# Editing a two-helix minibinder against a glutaredoxin-like protein

The target is a glutaredoxin family protein from Actinomycetes, possibly one domain of the full protein.

Target sequence: MGNVSATQKTPVVTLMTRAGCPSCATAQTALEAILADYGLTLQVHDVDQLAGDGDPQPRAEYGDRVPVILLDGAEHGYWEVDEDRLRADLHARR

Starting binder, 63 residues: NRPTREELKVLIKARIQEAFRILQEKSGDSEKEKALQKEKFEKQLEKHVEFAVDQKILELEAA

The site spans the target's loop from R18 to S23, a stretch from R59 to P67, and a strand and loop from E75 to D82. Every structure and outcome here is computed by prediction, and none is measured. Each trial edits the binder's parent sequence, meaning the best design so far, and is compared with it.

## The second helix and its neighbours

What happens with F41L+K47W, when F41 rests on the target's Y78 and W79, and K47 on its P22? The variant is predicted to bind more tightly and becomes the parent sequence. L41 keeps the W79 contact, W47 only grazes the target's P22 and S23, and the binder's D29 gains a salt bridge to the target's R85. A small shift in seating may help, but neither edit can be credited alone.

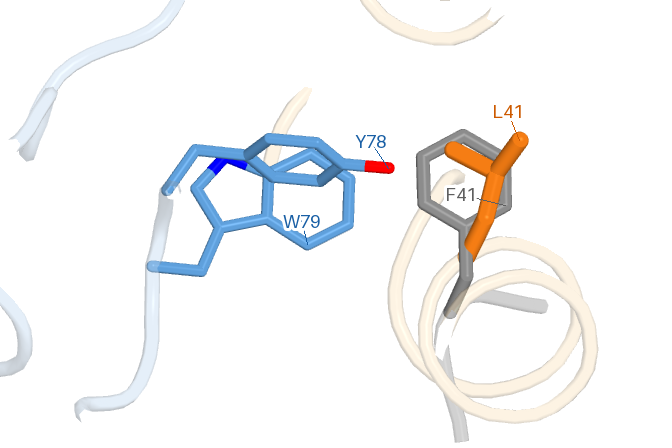
F41L beside the target's Y78 and W79, with the old side chain gray, the new one orange and target residues blue. These views use one predicted model apiece and draw its polar contacts as dashes; the discussion ignores those that don't recur across predictions.

How does I12Y+E59Q fare, given that I12 touches the target's D64 and E59 forms salt bridges with its R18 and R59? Predicted binding is far weaker, and the parent sequence stays. The variant has no reliable placement on the target. Glutamine gives up the charge that suits two arginines, and tyrosine may be too bulky at position 12.

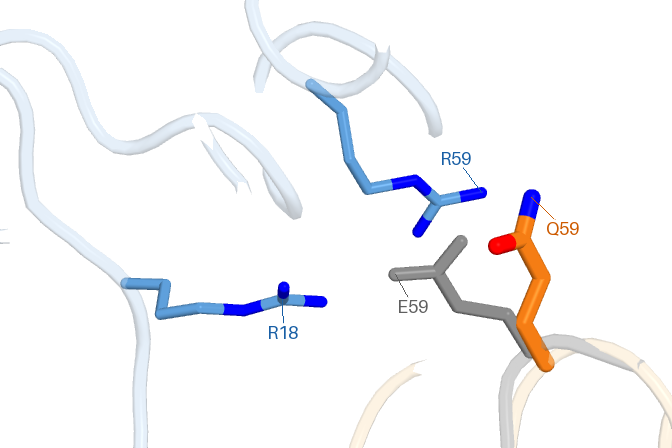
E59Q with the target's R18 and R59, the variant overlaid on the earlier design's pose.

Next is H48I+F51Y: H48 lies against the target's W79 and hydrogen-bonds to it, while F51 covers its R18, G20 and C21. What follows? This pair is predicted to bind much more weakly and is dropped. With the pose uncertain, we can only infer that losing histidine's hydrogen bond, adding a hydroxyl at 51, or both, disturbs the fit.

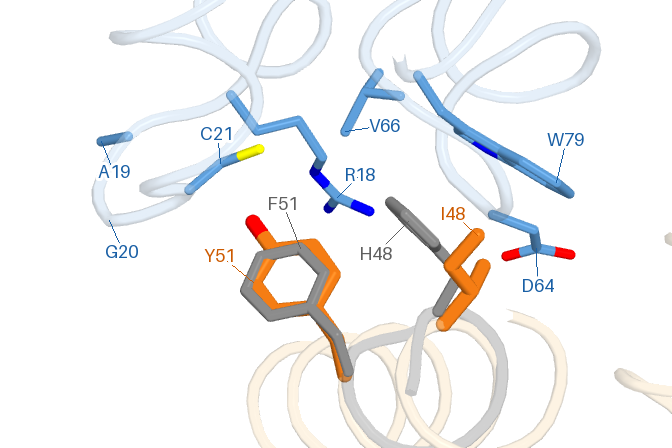
F51Y and H48I among the target's R18 to C21, D64, V66 and W79.

What about F20L+K40R+W47I+F51V? In the parent sequence, F20 leans on the target's Y78, K40 skims Y78 to E80, W47 grazes P22 and S23, and F51 covers the R18 loop. Together the edits are predicted to bind more tightly, and all four are carried forward. R40 forms salt bridges with the target's E80 and D82, while L20 and V51 make only faint contact and I47 makes none that lasts. Arginine's broad, positively charged tip suits that acidic pair and may offset the lost packing.

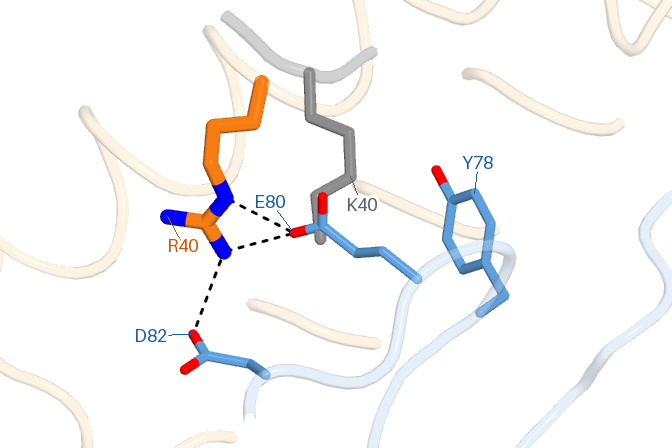
K40R near the target's Y78, E80 and D82.

Now take I12V+L45F+H48N+Q55E. I12 touches the target's D64, L45 and H48 lie on W79, and Q55 rests on R18 while hydrogen-bonding to the backbone of the target's A19 and G20. Where does this lead? The variant is predicted to bind far more weakly and is set aside. No dependable pose emerges. Glutamate cannot donate hydrogen bonds as glutamine does, but any of the four edits could be responsible.

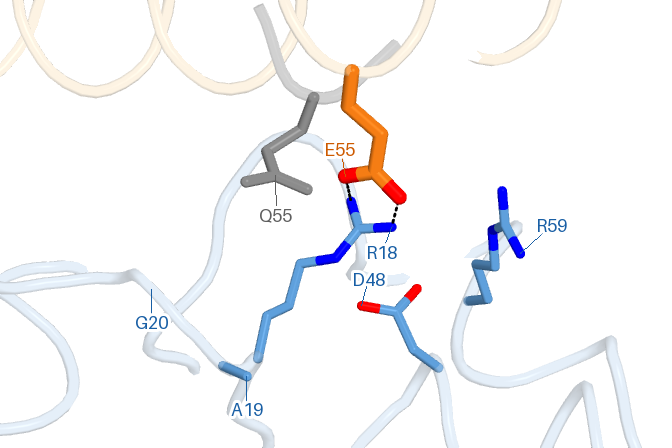
Q55E with the target's R18, A19, G20, D48 and R59.

## The two sides of the target's W79

What does I16Y+V51F do, where I16 contacts the target's R65, Y78 and W79, and V51 just reaches its G20? It is predicted to bind more tightly and becomes the parent sequence. Y16 packs against R65 and W79 and hydrogen-bonds to the target's D64 backbone, while the restored F51 spreads over R18, G20, C21 and P22. Both rings plausibly help, one by joining packing to a polar anchor and the other by covering the loop.

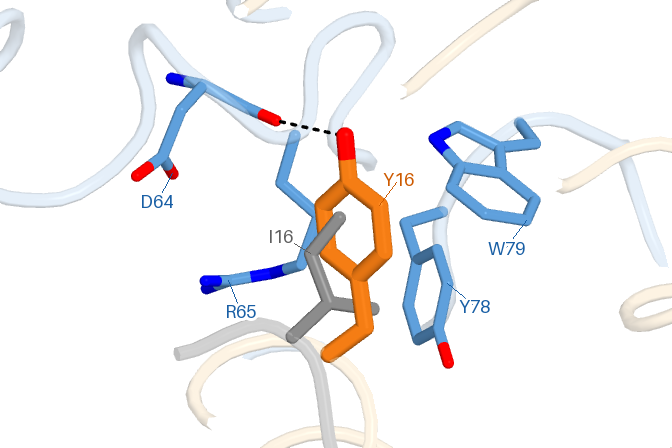
I16Y beside the target's D64, R65, Y78 and W79.

Consider Y16M+D29E+L41M+E59N. Y16 holds the contacts just described, D29 sits near the target's like-charged D82, L41 touches Y78, W79 and E80, and E59 pairs with R18 and R59. What is the result? Binding is predicted to be much weaker, so the edits are discarded. M16 still packs but lacks the bond to D64, M41 loses E80, E29 remains near D82, and N59 hardly reaches the arginines. The lost polar links are likely causes.

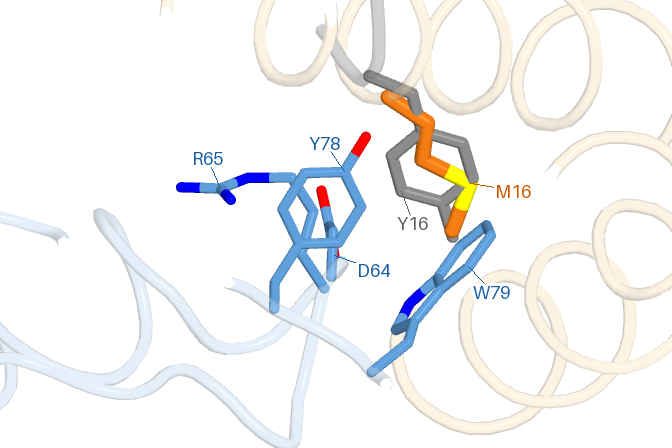
Y16M with the target's D64, R65, Y78 and W79.

And F51Q+E59Y, which replaces the ring on the target's R18 loop and the acid paired with its R18 and R59? This variant is predicted to bind far more weakly, leaving the parent sequence in place. Its position is unresolved. Removing both nonpolar cover and charge pairing probably leaves this end of the helix with little hold.

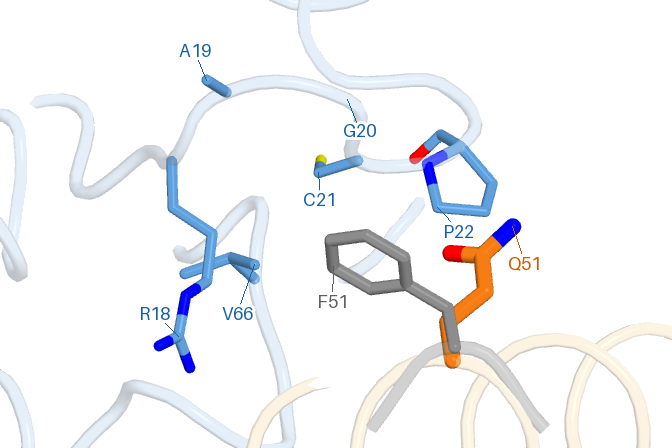
F51Q, overlaid on the earlier design's pose, with the target's R18 to P22 and V66.

How does Y16M+L20A compare, with Y16 spanning the target's D64, R65 and W79, and L20 brushing its Y78? Predicted binding is much weaker, and neither edit is kept. A20 does pack on Y78, but M16 retains only W79, and the binder's R15 loses its hydrogen bonds to the target's A60 and E61 backbone. Tyrosine may help seat this whole stretch of the first helix.

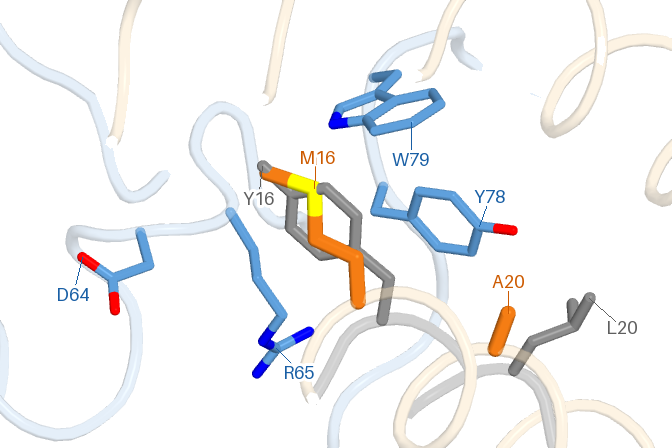
Y16M and L20A near the target's D64, R65, Y78 and W79.

What comes of H48R+A52W, when H48 touches the target's P22 and hydrogen-bonds to W79, and A52 sits against its D64? The pair is predicted to bind far more weakly and is dropped. R48 keeps only packing on W79. W52 reaches the target's D64, R65 and W79, while the binder's Y16 loses its hold on D64 and R65, which suggests that the large ring crowds its neighbour.

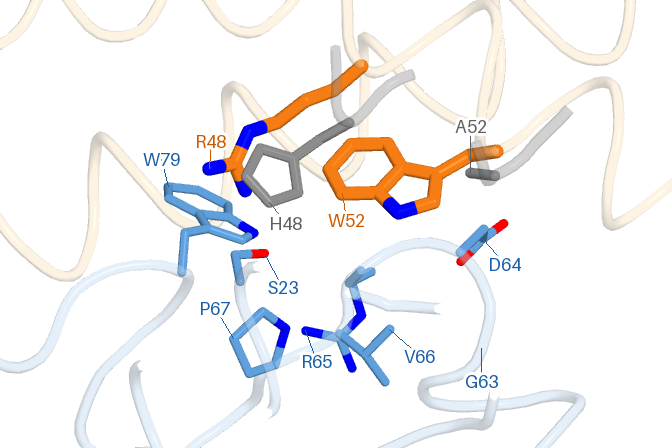
A52W and H48R with the target's S23, G63 to P67 and W79.

Y16I+H48Y changes two residues that flank the target's W79, Y16 bonded to the D64 backbone and H48 to W79 itself. What should we expect? The prediction is much weaker binding, and the parent sequence stands. I16 touches only W79. Y48 still packs on the target's P22 and W79 but hydrogen-bonds to S23 instead, apparently too little to replace the two original bonds.

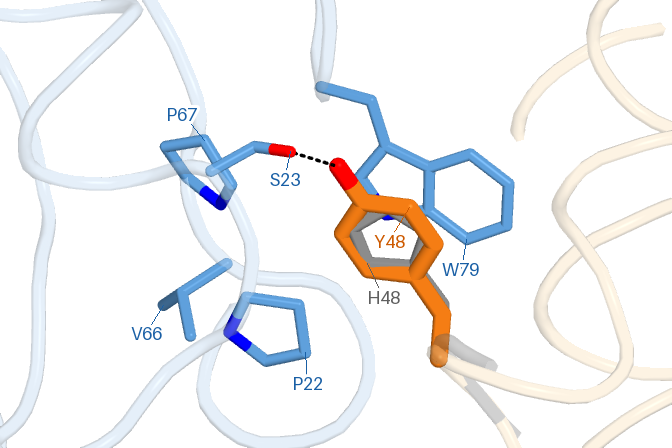
H48Y beside the target's P22, S23, V66, P67 and W79.

## The target's P22 loop and Y78 edge

What about Q44E+F51S, given that Q44 lies on the target's W79 and hydrogen-bonds to E80, while F51 covers R18 to P22? It is predicted to bind far more weakly and is not kept. E44 barely reaches W79, S51 has no lasting contact, and the binder's I47 and H48 come off P22. Glutamate may be repelled by E80, and serine leaves the loop uncovered.

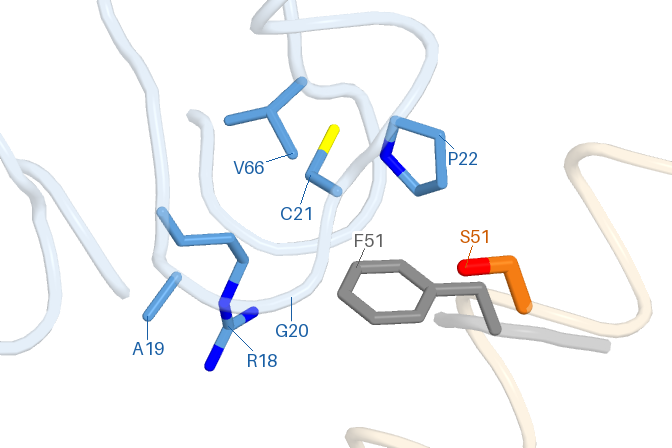
F51S with the target's R18 to P22 and V66.

L20 brushes the target's Y78, and I47 now rests on its P22, so how does L20F+I47R do? Much weaker binding is predicted, and the edits are dropped. Yet F20 packs on Y78, and R47 keeps P22 while adding a hydrogen bond to the target's S23. Elsewhere the binder's A19 leaves R65 and L41 leaves Y78, but the contacts do not clearly explain so large a fall.

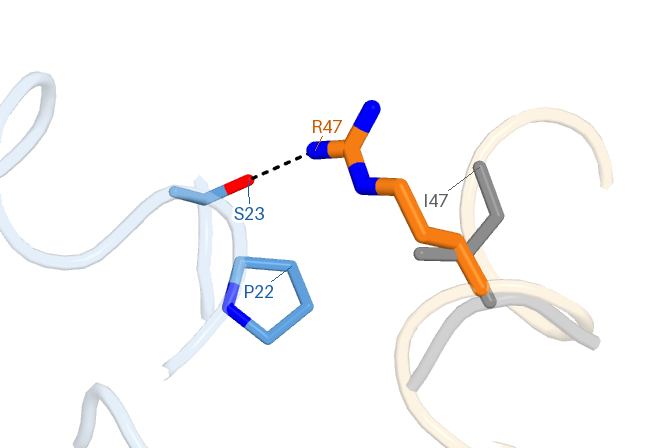
I47R near the target's P22 and S23.

What does D29E+L41W change, with D29 near the target's D82 and L41 against its Y78, W79 and E80? The variant is predicted to bind about as tightly as the parent sequence, which is retained. E29 gains a salt bridge to the target's R85 but stays near D82. W41 packs on Y78 and W79 and hydrogen-bonds to Y78, while losing E80. Gains and losses may simply cancel.

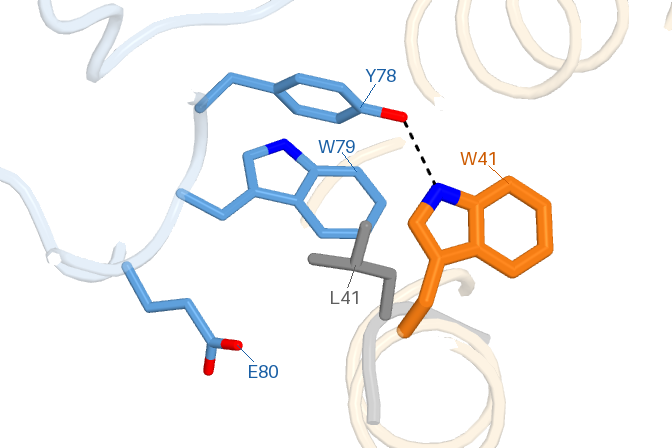
L41W beside the target's Y78, W79 and E80.

Suppose L41V+F51I puts branched side chains where L41 meets the target's Y78 to E80 and F51 meets its R18 loop. What then? It is predicted to bind far more weakly and is set aside. V41 loses E80, I51 finds no stable contact, and the binder's I47 and H48 lose P22. Lost loop coverage probably matters, although valine at 51 was tolerated earlier in a different background.

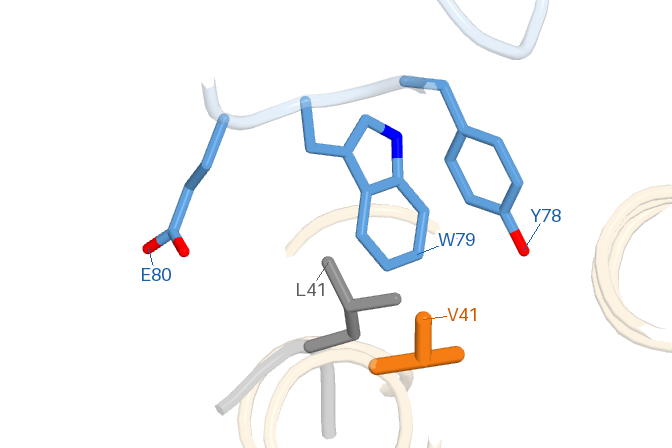
L41V with the target's Y78, W79 and E80.

How does F51K+A52S turn out, replacing the ring on the target's R18 loop and the methyl group against its D64? Predicted binding is much weaker, so the parent sequence stays. S52 gains a hydrogen bond to the D64 backbone, but K51 makes no sustained contact. A flexible positive side chain seems a poor cover for a loop that already carries an arginine.

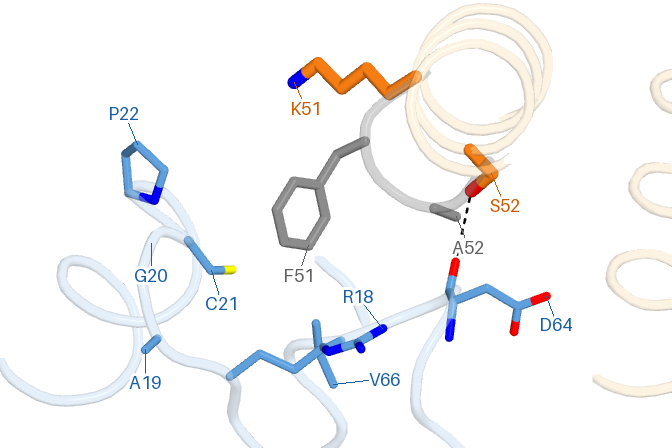
F51K and A52S with the target's R18 to P22, D64 and V66.

What happens with Y16I+R40K+L41F+Q44N? Y16 bonds to the target's D64 backbone, R40 pairs with E80, L41 touches Y78 to E80, and Q44 contacts W79 and E80. This variant is predicted to bind far more weakly and is discarded. K40 and N44 preserve their predecessors' contacts, F41 loses E80, and I16 packs well and makes a backbone hydrogen bond with the target's Y78. The missing bond to D64, and the binder's H48 losing its bond to W79, may explain the decline.

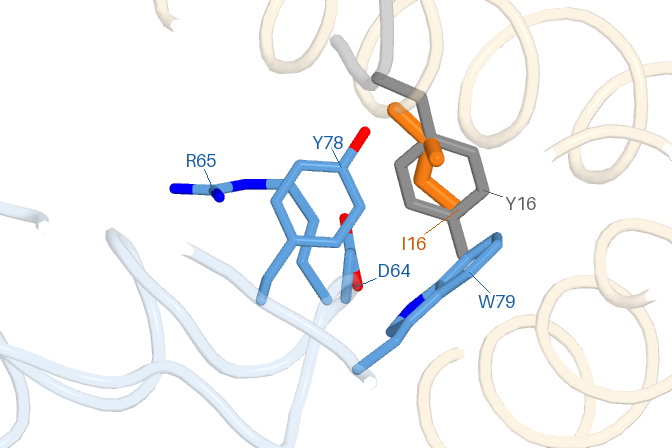
Y16I among the target's D64, R65, Y78 and W79.

## The interface as a whole

The best design is the parent sequence formed by I16Y+V51F. It differs from the start by I16Y+F20L+K40R+F41L+K47I, has a confidently modelled interface, and is predicted to bind far more tightly than the starting binder.

Final sequence: NRPTREELKVLIKARYQEALRILQEKSGDSEKEKALQKERLEKQLEIHVEFAVDQKILELEAA

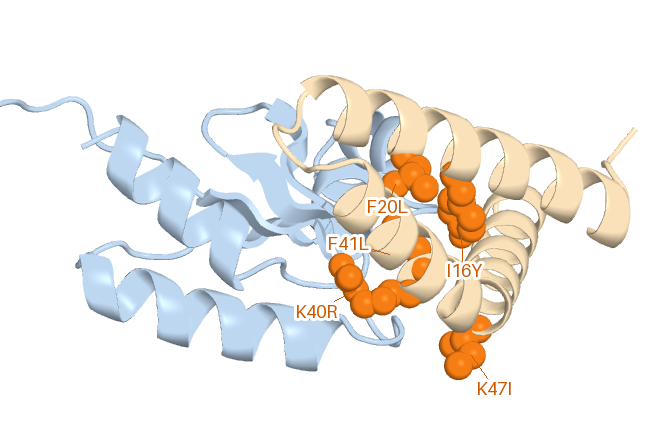
The whole final complex, with the target pale blue, the binder pale orange and side chains that differ from the start as orange spheres.

What does this target want from a binder? Every trial changes several residues, so the lessons for single positions are inferences. The predictions favor surrounding the target's W79 with side chains that both pack and hydrogen-bond: tyrosine at binder position 16, reaching the D64 backbone, histidine at 48, bonding to W79, and glutamine at 44, bonding to E80. Leucine suits 41, where tryptophan is also tolerated alongside D29E. Phenylalanine at 51 gives the fullest cover of the target's R18 to P22 loop, although one improved design carries valine there.

Around this core, the predictions favor complementary charges on the binder: R40 for the target's E80, R15 for its D64, and E59 for its R18 and R59. They favor keeping the binder's I12, L20, I47 and Q55, and a small alanine at 52. They disfavor polar or charged replacements at 51, an acid at 44, loss of the acid at 59, and trading away Y16 or H48, even when the substitute makes new contacts of its own.